# Substitutions in an antibody Fv modelled against a clostridial ArsR family regulator

## The starting design

The starting design is a 241-residue antibody Fv, modelled with both variable domains against an ArsR family transcriptional regulator from Clostridium. All structures and binding outcomes described here are computational predictions, not laboratory measurements.

Target sequence: MRVNYEILNILYHMEAWSKIVAATQKEIIAALAGEKVIFTEKTIYLHLRELIRLGYVKYGIMKLNAKTYYVSAKGLEWMKEMEKKDF

Starting Fv: VH: QVQLVQSGAEVKKPGSSVKVSCKASGGSFSGFPYSWVRQAPGQGLEWMGWILPENDLTNYAQKFQGRVIITADESSNTAYMELNSLKSEDTAVYYCAKSDVYYSGGVPVKLGAAMAIWGQGTMVTVSS VL: DIVLTQTPLSLPVSLGDQASISCRSSQSLLDRYGYNYLHWYLQKPGQSPKLLIYKASNRASGVPDRFSGSGSGTDFTLKISRVEAEDLGVYFCSQADLFKPTTFGAGTKLELK

Folding the sequences together gives this model.
């Protein structure tokens, strides 16, 4: 839950809102690190898979054989609801 | 380099509808939110709503909820704003505007939802 | 909705003056990463608005360095170090992100004395 929120929030902050502007896992990890949020590569991988399964994240256009990720409309709505719960 | 060109001025009767178009050229259409903002004569700016074209996700100002429909057509790189049940107080210039990304040394610069690029505006006059 | 209050509503100046415009938000615009989602626009007579400052303090592309933005949370300021004729017009602050409805301040008209 907390890792999922951080991934969704950093994708929003990266403005990864469509297939064309989607971010790779490496870019997500780097952006989180730039905001002083550190997770392992394995943790990010597992949570990205979960976010895809839930429909909160979608695959974008591949970059040099790397998958890319962007936040879906469903993911944005979930983030708004999580902010209301004062987590 | 990106340009937003809007449809021409319109004169409408109360109770009718208007649909303003906003065509993007010179850049990516679907990667950015598009907002519609209006300005009545001599007045300030009033945000109406936005769309993320690829996601077809919209958000509307509460004042316009139920009267405004914002859509996008990716095949023509055009966003649309339709305002229904027009009243004389809807007389205004209607702008489309989009966010963008800047680059500094190859690094993308995040603008938030700031409206970096604006169309020329479309005058809509509602009179009996 | 978030209310933005601009002061002053009219700011008469002479060319070469320093100008300062205030924008106060009814709610904090600061996110958890320390970014403030407040933006400034200039609308010259007969023109569409143009972005000047994004996220409180960052100049948009092509904006001269005599424009500076500052502030955090609820209180924000736009300063012009030496007003030039091309700076005359109406300045709007705006808050915008994808979560909350976007709002604008009422505007500040920068005009010659």
């Amino acid at each position: 839950m907390r890792v999922n929120y951080e991934i969704l929030n950093i994708l929003y902050h990266m403005e990864a809102w469509s297939k064309i502007v989607a971010a790779t896992q490496k870019e997500i990890i780097a952006a989180l690190a730039g905001e002083k949020v550190i997770f392992t590569e394995k943790t990010i991988y597992l949570h990205l898979r979960e976010l895809i399964r839930l429909g909160y994240v979608k695959y974008g256009i591949m970059k040099l054989n790397a998958k890319t990720y962007y936040v879906s409309a469903k993911g944005l709505e979930w983030m708004k609801e999580m902010e209301k719960k004062d987590f | 380099q990106v340009q937003l060109v809007q449809s021409g001025a319109e004169v409408k009767k109360p109770g009718s509808s208007v649909k303003v178009s906003c065509k993007a050229s010179g850049g990516s259409f679907s990667g950015f939110p598009y907002s519609w903002v209006r300005q009545a004569p001599g007045q300030g700016l009033e945000w109406m709503g936005w769309i993320l074209p690829e996601n077809d996700l919209t958000n509307y100002a509460q004042k316009f909820q139920g009267r405004v429909i914002i859509t996008a057509d990716e095949s023509s790189n055009t966003a649309y704003m339709e305002l229904n049940s027009l009243k004389s107080e809807d007389t205004a210039v209607y702008y489309c505007a989009k966010s963008d990304v800047y680059y500094s040394g190859g690094v993308p610069v995040k603008l938030g939802a700031a409206m970096a690029i604006w169309g020329q505006g479309t005058m809509v006059t509602v009179s009996s | 909705d978030i209310v933005l209050t601009q002061t002053p509503l009219s700011l008469p100046v002479s060319l070469g003056d320093q100008a300062s415009i205030s924008c106060r938000s009814s709610q904090s615009l600061l996110d958890r990463y320390g970014y403030n989602y407040l933006h400034w626009y200039l609308q010259k007579p007969g023109q569409s608005p143009k972005l000047l400052i994004y996220k409180a303090s960052n100049r948009a592309s092509g904006v001269p360095d005599r424009f500076s933005g500052s502030g955090s949370g609820t209180d924000f300021t736009l300063k012009i170090s030496r007003v030039e004729a091309e700076d005359l017009g109406v300045y709007f602050c705006s808050q915008a992100d994808l979560f909350k409805p976007t709002t604008f301040g009422a505007g500040t008209k920068l005009e010659l004395k």

The prefixes H: and L: mark the Fv's heavy and light chains, and unprefixed residues belong to the target. Numbering is sequential along each chain and follows no antibody scheme.

The heavy chain covers a target loop. H:Pro33 and H:Leu52 lie against Trp17, while H:Asn55 and H:Glu54 hydrogen-bond to the backbones of Trp17 and Lys19, respectively. In CDR-H3, the backbones of H:Leu111 and H:Gly112 bond to Glu15.

The light chain takes the preceding helix. In CDR-L1, L:Arg32 forms a salt bridge with Glu6, and L:Tyr33 bonds to Asn9 while resting on Ile10, His13 and Glu35. In CDR-L3, L:Leu98 and L:Phe99 both meet Tyr12, extending toward Trp17 and toward Met79 and Lys80, respectively.

## Design 1: H:Ser28Asp, H:Gly31Ala, H:Asn55Gln

Together, these substitutions are predicted to be beneficial, and the design becomes the running best. In CDR-H2, H:Gln55 keeps the bond to the Trp17 backbone and, being a methylene longer than asparagine, also reaches the backbones of Val71 and Ala73. In CDR-H1, H:Asp28 and H:Ala31 settle against Ile20, and the H:Ala31 backbone bonds to Ser18. Either loop could supply the gain.

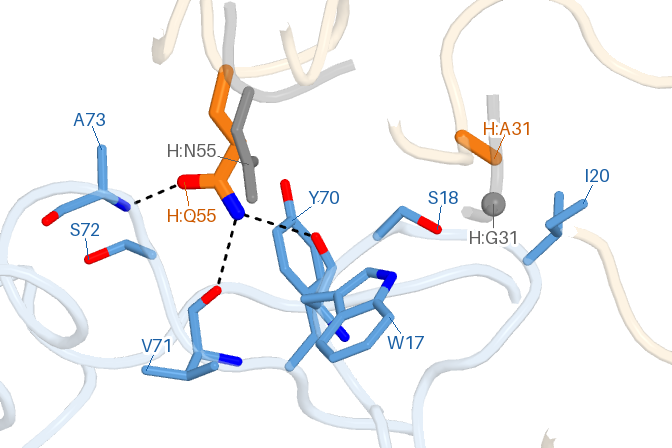
H:Asn55Gln and H:Gly31Ala near Trp17, Ser18, Ile20, Val71 and Ala73, with old side chains gray, new ones orange and target residues blue. In every panel, a dashed line is a polar contact in that particular model; the text follows the consensus of the predictions, so the two can differ.

## Design 2: H:Gly112Pro, L:Tyr35Arg, L:Phe99Tyr

This combination is a poorer predicted binder than the running best. H:Pro112, which has no amide hydrogen, loses the backbone bond to Glu15, and the bond from H:Leu111 goes too. L:Tyr99 bonds to the Leu76 backbone but gives up its own backbone bond to Tyr12. New hydrogen bonds from L:Arg35 to His13 apparently do not compensate.

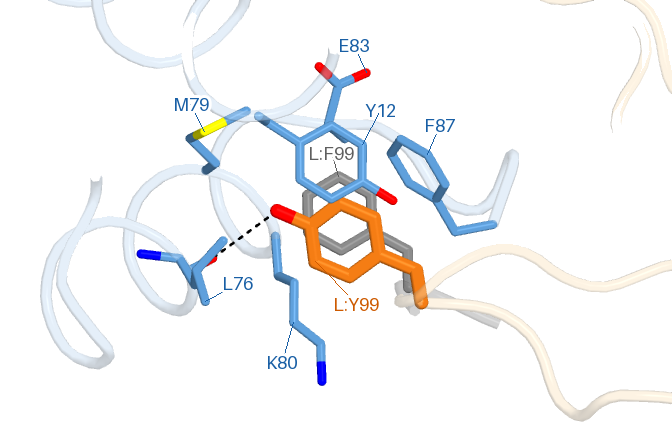
L:Phe99Tyr near Tyr12, Leu76, Met79 and Lys80.

## Design 3: H:Ala31Gln, H:Gln55Met, L:Asp31Leu

Predicted affinity is essentially unchanged. H:Met55 replaces the glutamine's hydrogen bonds with nonpolar contact along Trp17 and Val71 to Ala73. L:Leu31 similarly rests on His13, to which the aspartate was bonded, and H:Gln31 retains Ile20 but loses the Ser18 bond. Added packing may offset the lost polar contacts.

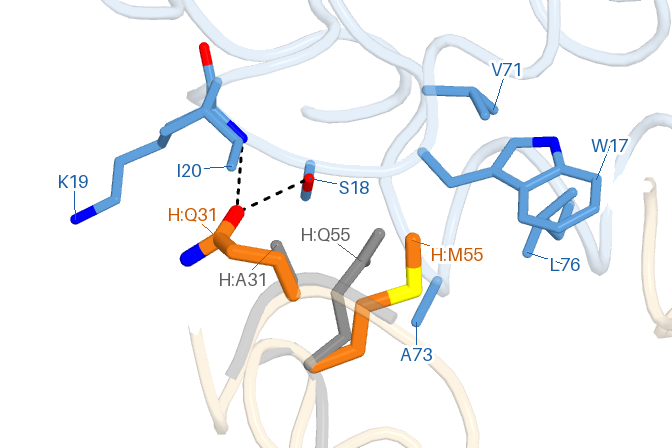
H:Gln55Met and H:Ala31Gln near Trp17, Ser18, Ile20, Val71 and Ala73.

## Design 4: H:Ala31Asp, L:Asp31Phe, L:Tyr35Ala

These substitutions are predicted to be neutral overall. H:Asp31 preserves the Ser18 bond and Ile20 contact. L:Ala35 is too short to reach His13, but L:Phe31 trades a hydrogen bond for contact with both Tyr12 and His13, so one aromatic ring may stand in for the other.

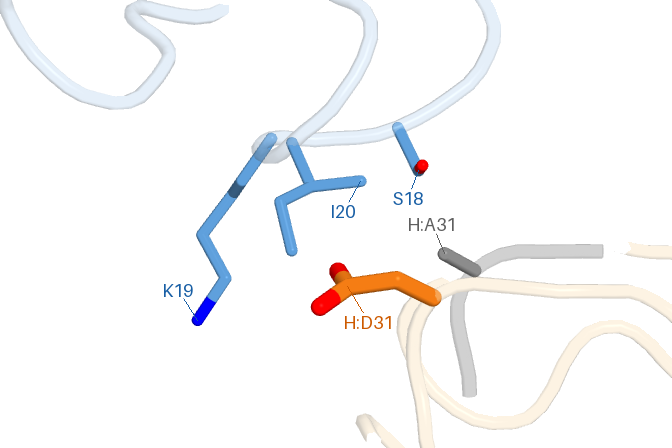
H:Ala31Asp beside Ser18, Lys19 and Ile20.

## Design 5: L:Tyr37Leu

This substitution leaves predicted affinity about where it was. The CDR-L1 tyrosine only grazes His13 and the leucine makes no lasting contact, suggesting that the ring contributes little. The running best is still design 1.

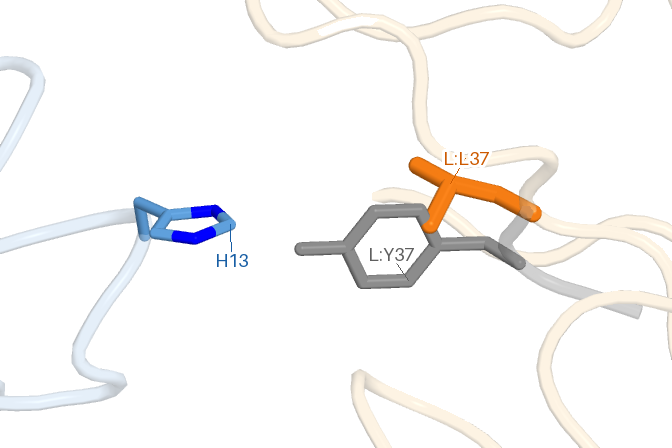
L:Tyr37Leu near His13.

## Design 6: L:Phe99Leu

This substitution is expected to enhance affinity and is carried forward in the new running best. Leucine keeps the backbone bond and side-chain contact with Tyr12, but meets Trp17 where phenylalanine met Met79 and Lys80. The smaller hydrophobic group probably fits more comfortably beside the target's aromatic rings. The gain comes despite loss of the bond from H:Leu111 to Glu15.

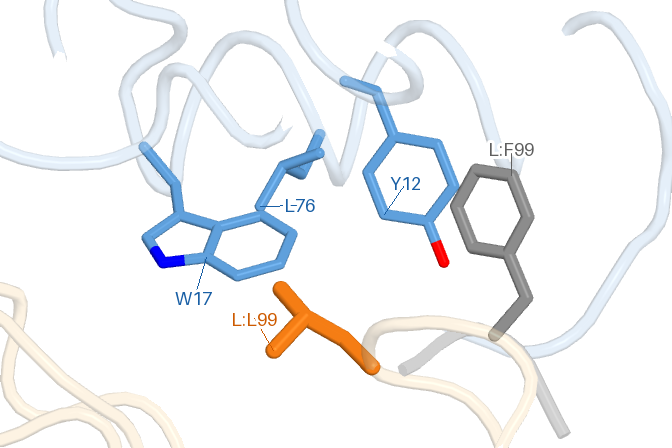
L:Phe99Leu near Tyr12, Trp17 and Leu76, with the old binder overlaid on the new pose.

## Design 7: H:Leu57Ile, H:Gly112Gln, L:Leu99Val

Predicted affinity decreases sharply. The shorter, β-branched L:Val99 loses the Tyr12 bond and the Trp17 contact. H:Gln112 keeps its backbone bond to Glu15, but nearby H:Lys110 releases the Met14 backbone. H:Ile57 sits more firmly on Ala73. Either CDR3 substitution could plausibly be responsible, and neither is isolated here.

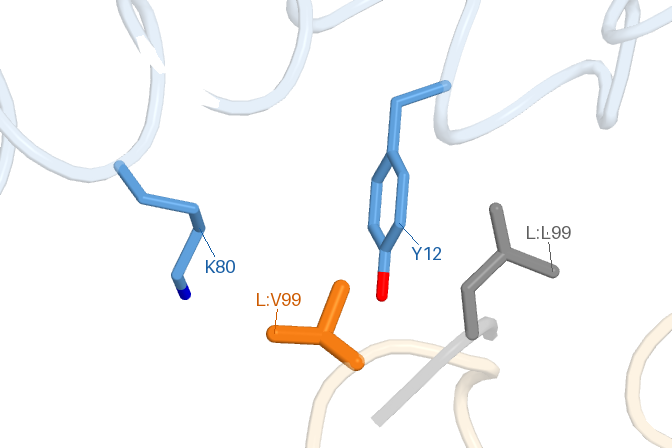
L:Leu99Val near Tyr12 and Lys80, with the old binder overlaid on the new pose.

## Design 8: L:Leu99Pro

This substitution is predicted to be strongly deleterious. Proline contacts only Lys80, leaving Tyr12 and Trp17, and H:Leu52 also comes away from Trp17. Proline's rigid ring and missing amide hydrogen probably prevent the backbone bond to Tyr12 that leucine and phenylalanine both allow.

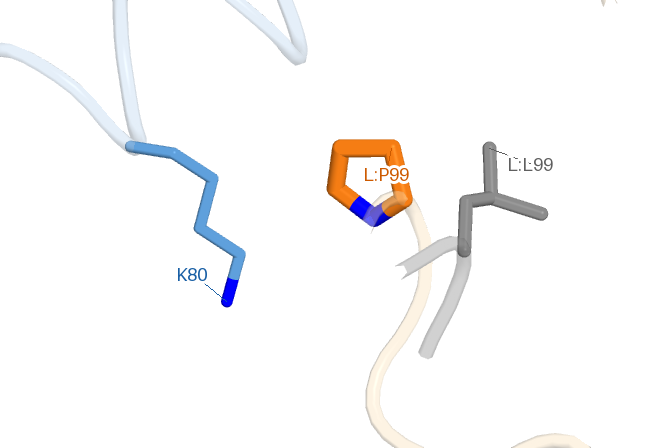
L:Leu99Pro beside Lys80, with the old binder overlaid on the new pose.

## Design 9: H:Ala113Pro, L:Ala56Val, L:Lys100Pro

The predicted effect of this set is neutral, and it is not retained. H:Pro113 loses a marginal contact with Glu15, L:Val56 in CDR-L2 stays clear of the target, and L:Pro100 brushes Tyr12 as the lysine did. Proline appears tolerable at these peripheral positions, where it removes no hydrogen bond to the target.

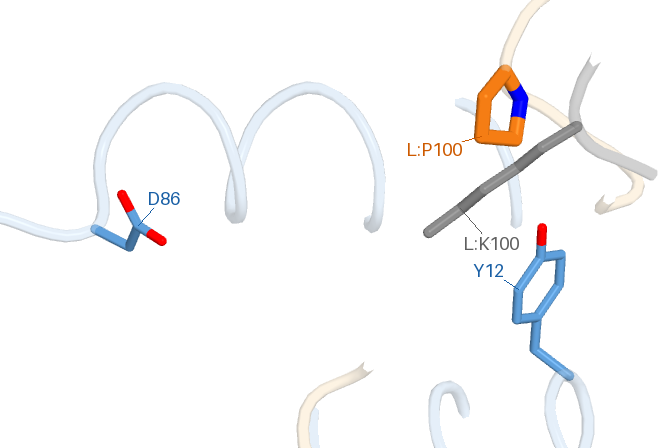
L:Lys100Pro near Tyr12 and Asp86.

## Design 10: L:Leu98Ala

The alanine variant is a poorer predicted binder. In the running best, L:Leu98 spans Tyr12, His13, Glu15 and Trp17, whereas alanine reaches only Tyr12 and Trp17. A methyl group likely underfills this site, even though L:Asp97 gains a backbone bond to Tyr12.

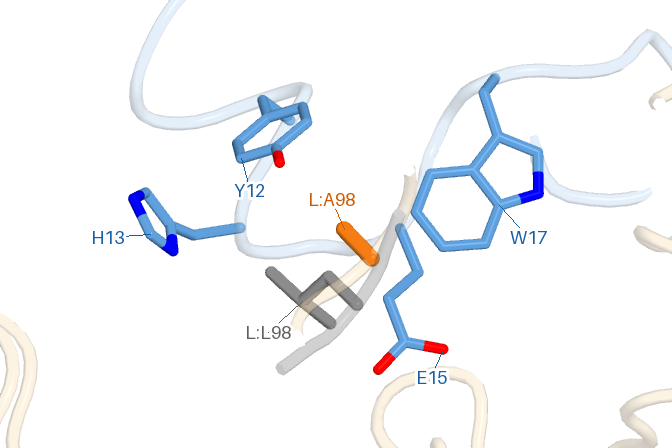
L:Leu98Ala among Tyr12, His13, Glu15 and Trp17.

## Design 11: H:Gly112Leu, L:Tyr37Trp, L:Leu98Phe

These larger side chains are together expected to reduce affinity. L:Phe98 exchanges His13 and Glu15 for Leu76, and L:Trp37 meets Glu15. H:Leu112 gives up the Glu15 bond and lies against Trp17, while H:Leu52 loses that residue and H:Phe32 loses Val21. The added bulk may displace existing contacts.

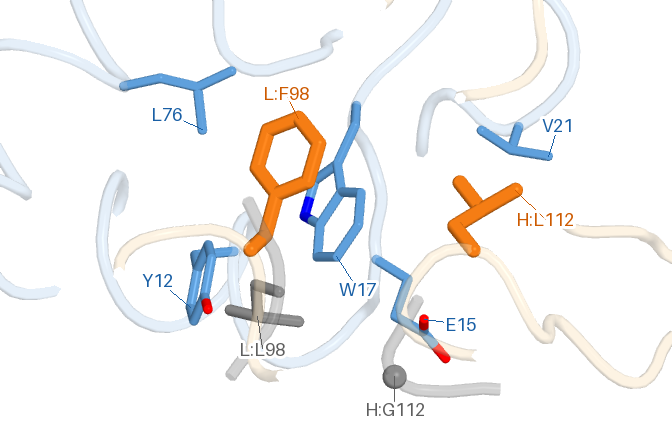
L:Leu98Phe and H:Gly112Leu near Tyr12, Glu15, Trp17 and Leu76, with the old binder overlaid on the new pose.

## Design 12: L:Leu98Ile

Predicted affinity decreases with this substitution. Isoleucine gains a backbone bond to Tyr12 but, like alanine and phenylalanine, misses His13 and Glu15. Because it matches leucine in size and hydrophobicity, the position appears to select for shape.

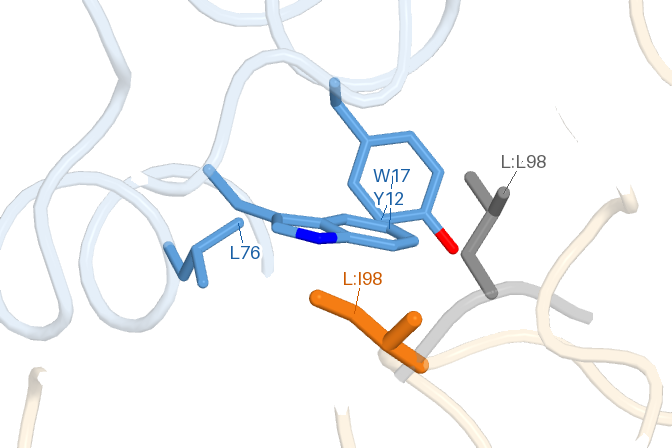
L:Leu98Ile near Tyr12, Trp17 and Leu76, with the old binder overlaid on the new pose.

## Design 13: H:Ala31Val, H:Phe32Tyr, L:Tyr33Gly

This design is a much poorer predicted binder. L:Gly33 removes the ring that covered Ile10, His13 and Glu35, along with the hydrogen bond to Asn9. H:Val31 loses the Ser18 bond, and H:Tyr32 leaves Ile20 and only skims Val21. Both ends of the interface lose contacts, as does CDR-L3 at Tyr12, so the cost cannot be assigned to one substitution.

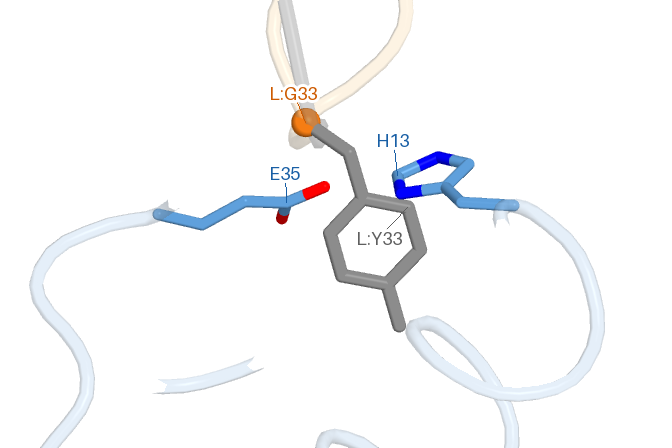
L:Tyr33Gly near His13 and Glu35, with the old binder overlaid on the new pose.

## Design 14: H:Gly112Tyr

This substitution is expected to reduce affinity greatly. Tyrosine keeps the backbone bond to Glu15 and adds contact with Glu15 and Trp17, yet L:Leu98 loses Tyr12 and H:Phe32 loses Val21. The designs with proline, glutamine or leucine here also fare worse, suggesting that CDR-H3 needs glycine's small size or backbone freedom.

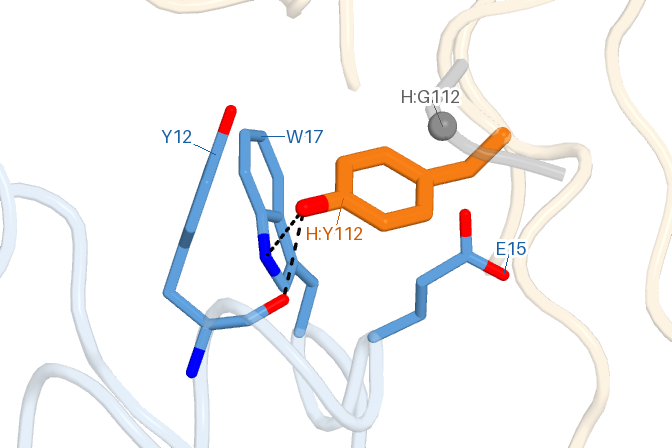
H:Gly112Tyr near Tyr12, Glu15 and Trp17, with the old binder overlaid on the new pose.

## Design 15: L:Tyr35Asp

The aspartate is predicted to be deleterious. It touches His13, whereas the tyrosine has no persistent contact in the running best, so the contacts do not explain the result. Charge may be unwelcome here: the arginine design also fares worse and the alanine design does not, although both carry other substitutions.

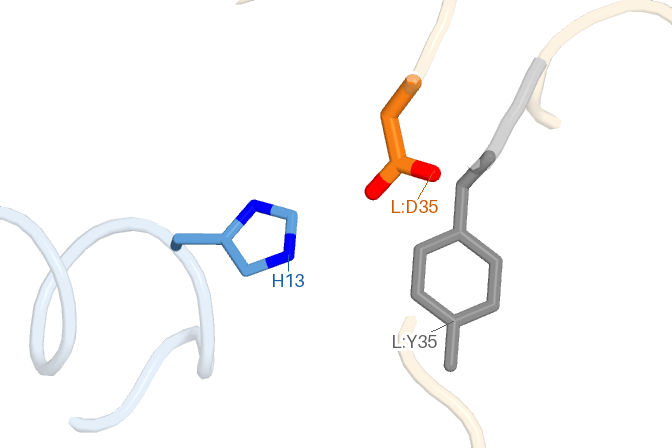
L:Tyr35Asp beside His13.

## Design 16: H:Asn59Met

Methionine at this CDR-H2 position lowers predicted affinity. The asparagine is out of regular contact with the target, and methionine just reaches Lys80. Meanwhile, L:Leu98 loses its contact with Tyr12 and L:Leu99 its bond to it, which suggests an indirect disturbance of CDR-L3.

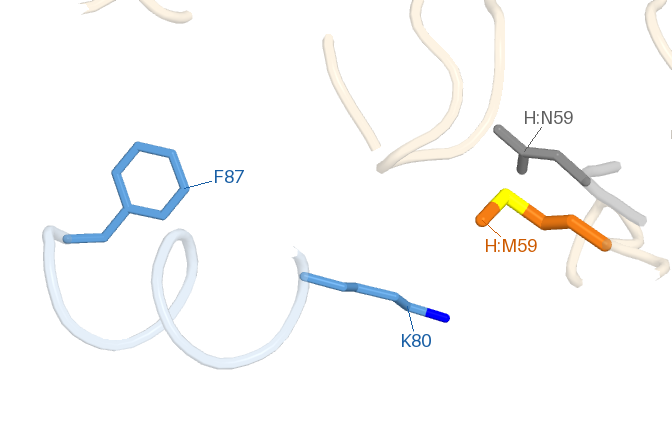
H:Asn59Met near Lys80 and Phe87.

## Design 17: H:Gln55Leu

A large decrease in predicted affinity follows this substitution. Leucine still rests on Ser72 and Ala73 but cannot bond to the backbones of Trp17, Val71 and Ala73. The bonds from H:Glu54 to Lys19 and from L:Leu99 to Tyr12 also disappear. Methionine lacks glutamine's amide too, yet is tolerated in design 3. Its longer, unbranched chain may compensate by reaching Trp17 and Val71, although accompanying substitutions cloud that comparison.

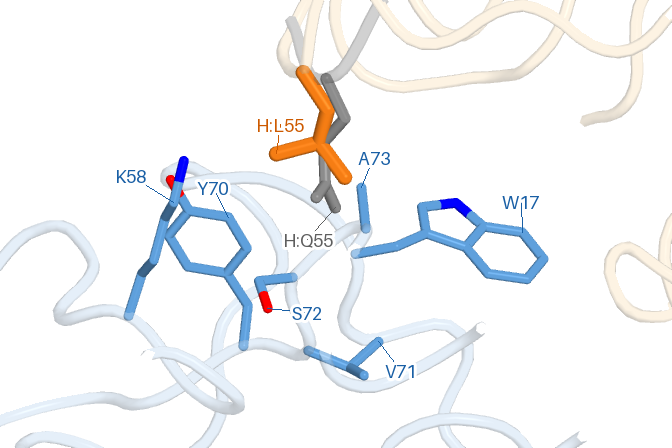
H:Gln55Leu near Trp17, Val71, Ser72 and Ala73.

## Design 18: H:Tyr34His

The histidine variant is a better predicted binder and becomes the running best. Neither side chain at this CDR-H1 position makes sustained contact with the target. The only gain is that L:Asp31, on the other chain, now also lies against His13. An effect on loop positioning is possible, but the contacts do not establish a cause.

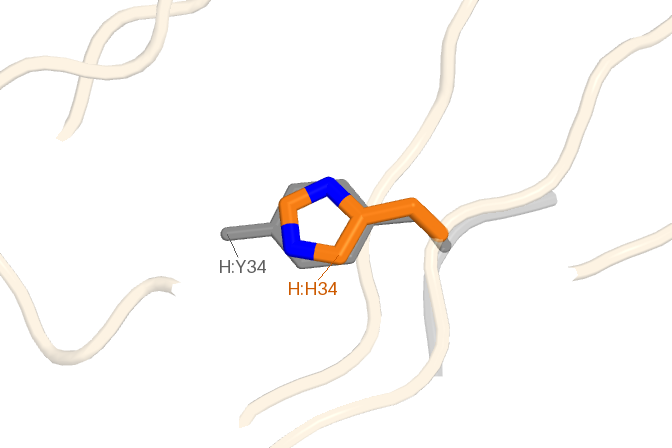
H:Tyr34His, with no target residue close enough to be drawn.

## The final design

Design 18 is the best overall and a far better predicted binder than the start, with a confidently modelled interface. It carries H:Ser28Asp, H:Gly31Ala, H:Tyr34His, H:Asn55Gln and L:Phe99Leu.

Final Fv: VH: QVQLVQSGAEVKKPGSSVKVSCKASGGDFSAFPHSWVRQAPGQGLEWMGWILPEQDLTNYAQKFQGRVIITADESSNTAYMELNSLKSEDTAVYYCAKSDVYYSGGVPVKLGAAMAIWGQGTMVTVSS VL: DIVLTQTPLSLPVSLGDQASISCRSSQSLLDRYGYNYLHWYLQKPGQSPKLLIYKASNRASGVPDRFSGSGSGTDFTLKISRVEAEDLGVYFCSQADLLKPTTFGAGTKLELK

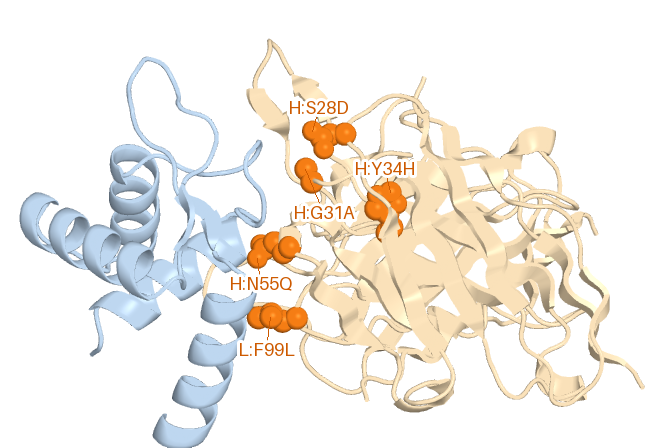
The final complex, with the target pale blue, the binder pale orange and side chains that differ from the start as orange spheres.

## What this target wants from a binder

Around Tyr12 and Trp17, the predictions favor leucine at both L:98 and L:99, with the L:99 backbone free to bond to Tyr12. Their other contacts vary: in the final model, L:Leu98 holds only Trp17, and L:Leu99 extends to Leu76 and Lys80. At H:55, the predictions favor glutamine's long, polar side chain, which links exposed target backbone at Trp17, Val71 and Ala73. Glycine is preferred at H:112 beside Glu15, and histidine over tyrosine at H:34.

The best model also retains L:Tyr33 across Asn9, Ile10 and His13, and H:Phe32 over Ile20 and Val21, flanked by H:Asp28 and H:Ala31. L:Arg32 and L:Lys55 pair with the acidic Glu6 and Glu15. None of these residues is tested alone.

The predictions disfavor bulk at H:112, proline at L:99, leucine at H:55, methionine at H:59, aspartate at L:35, and smaller or differently branched side chains at L:98. Peripheral positions such as L:37 and L:100 appear more permissive. Added contacts offer no predicted advantage in these designs when they loosen the hold on Tyr12 and Trp17.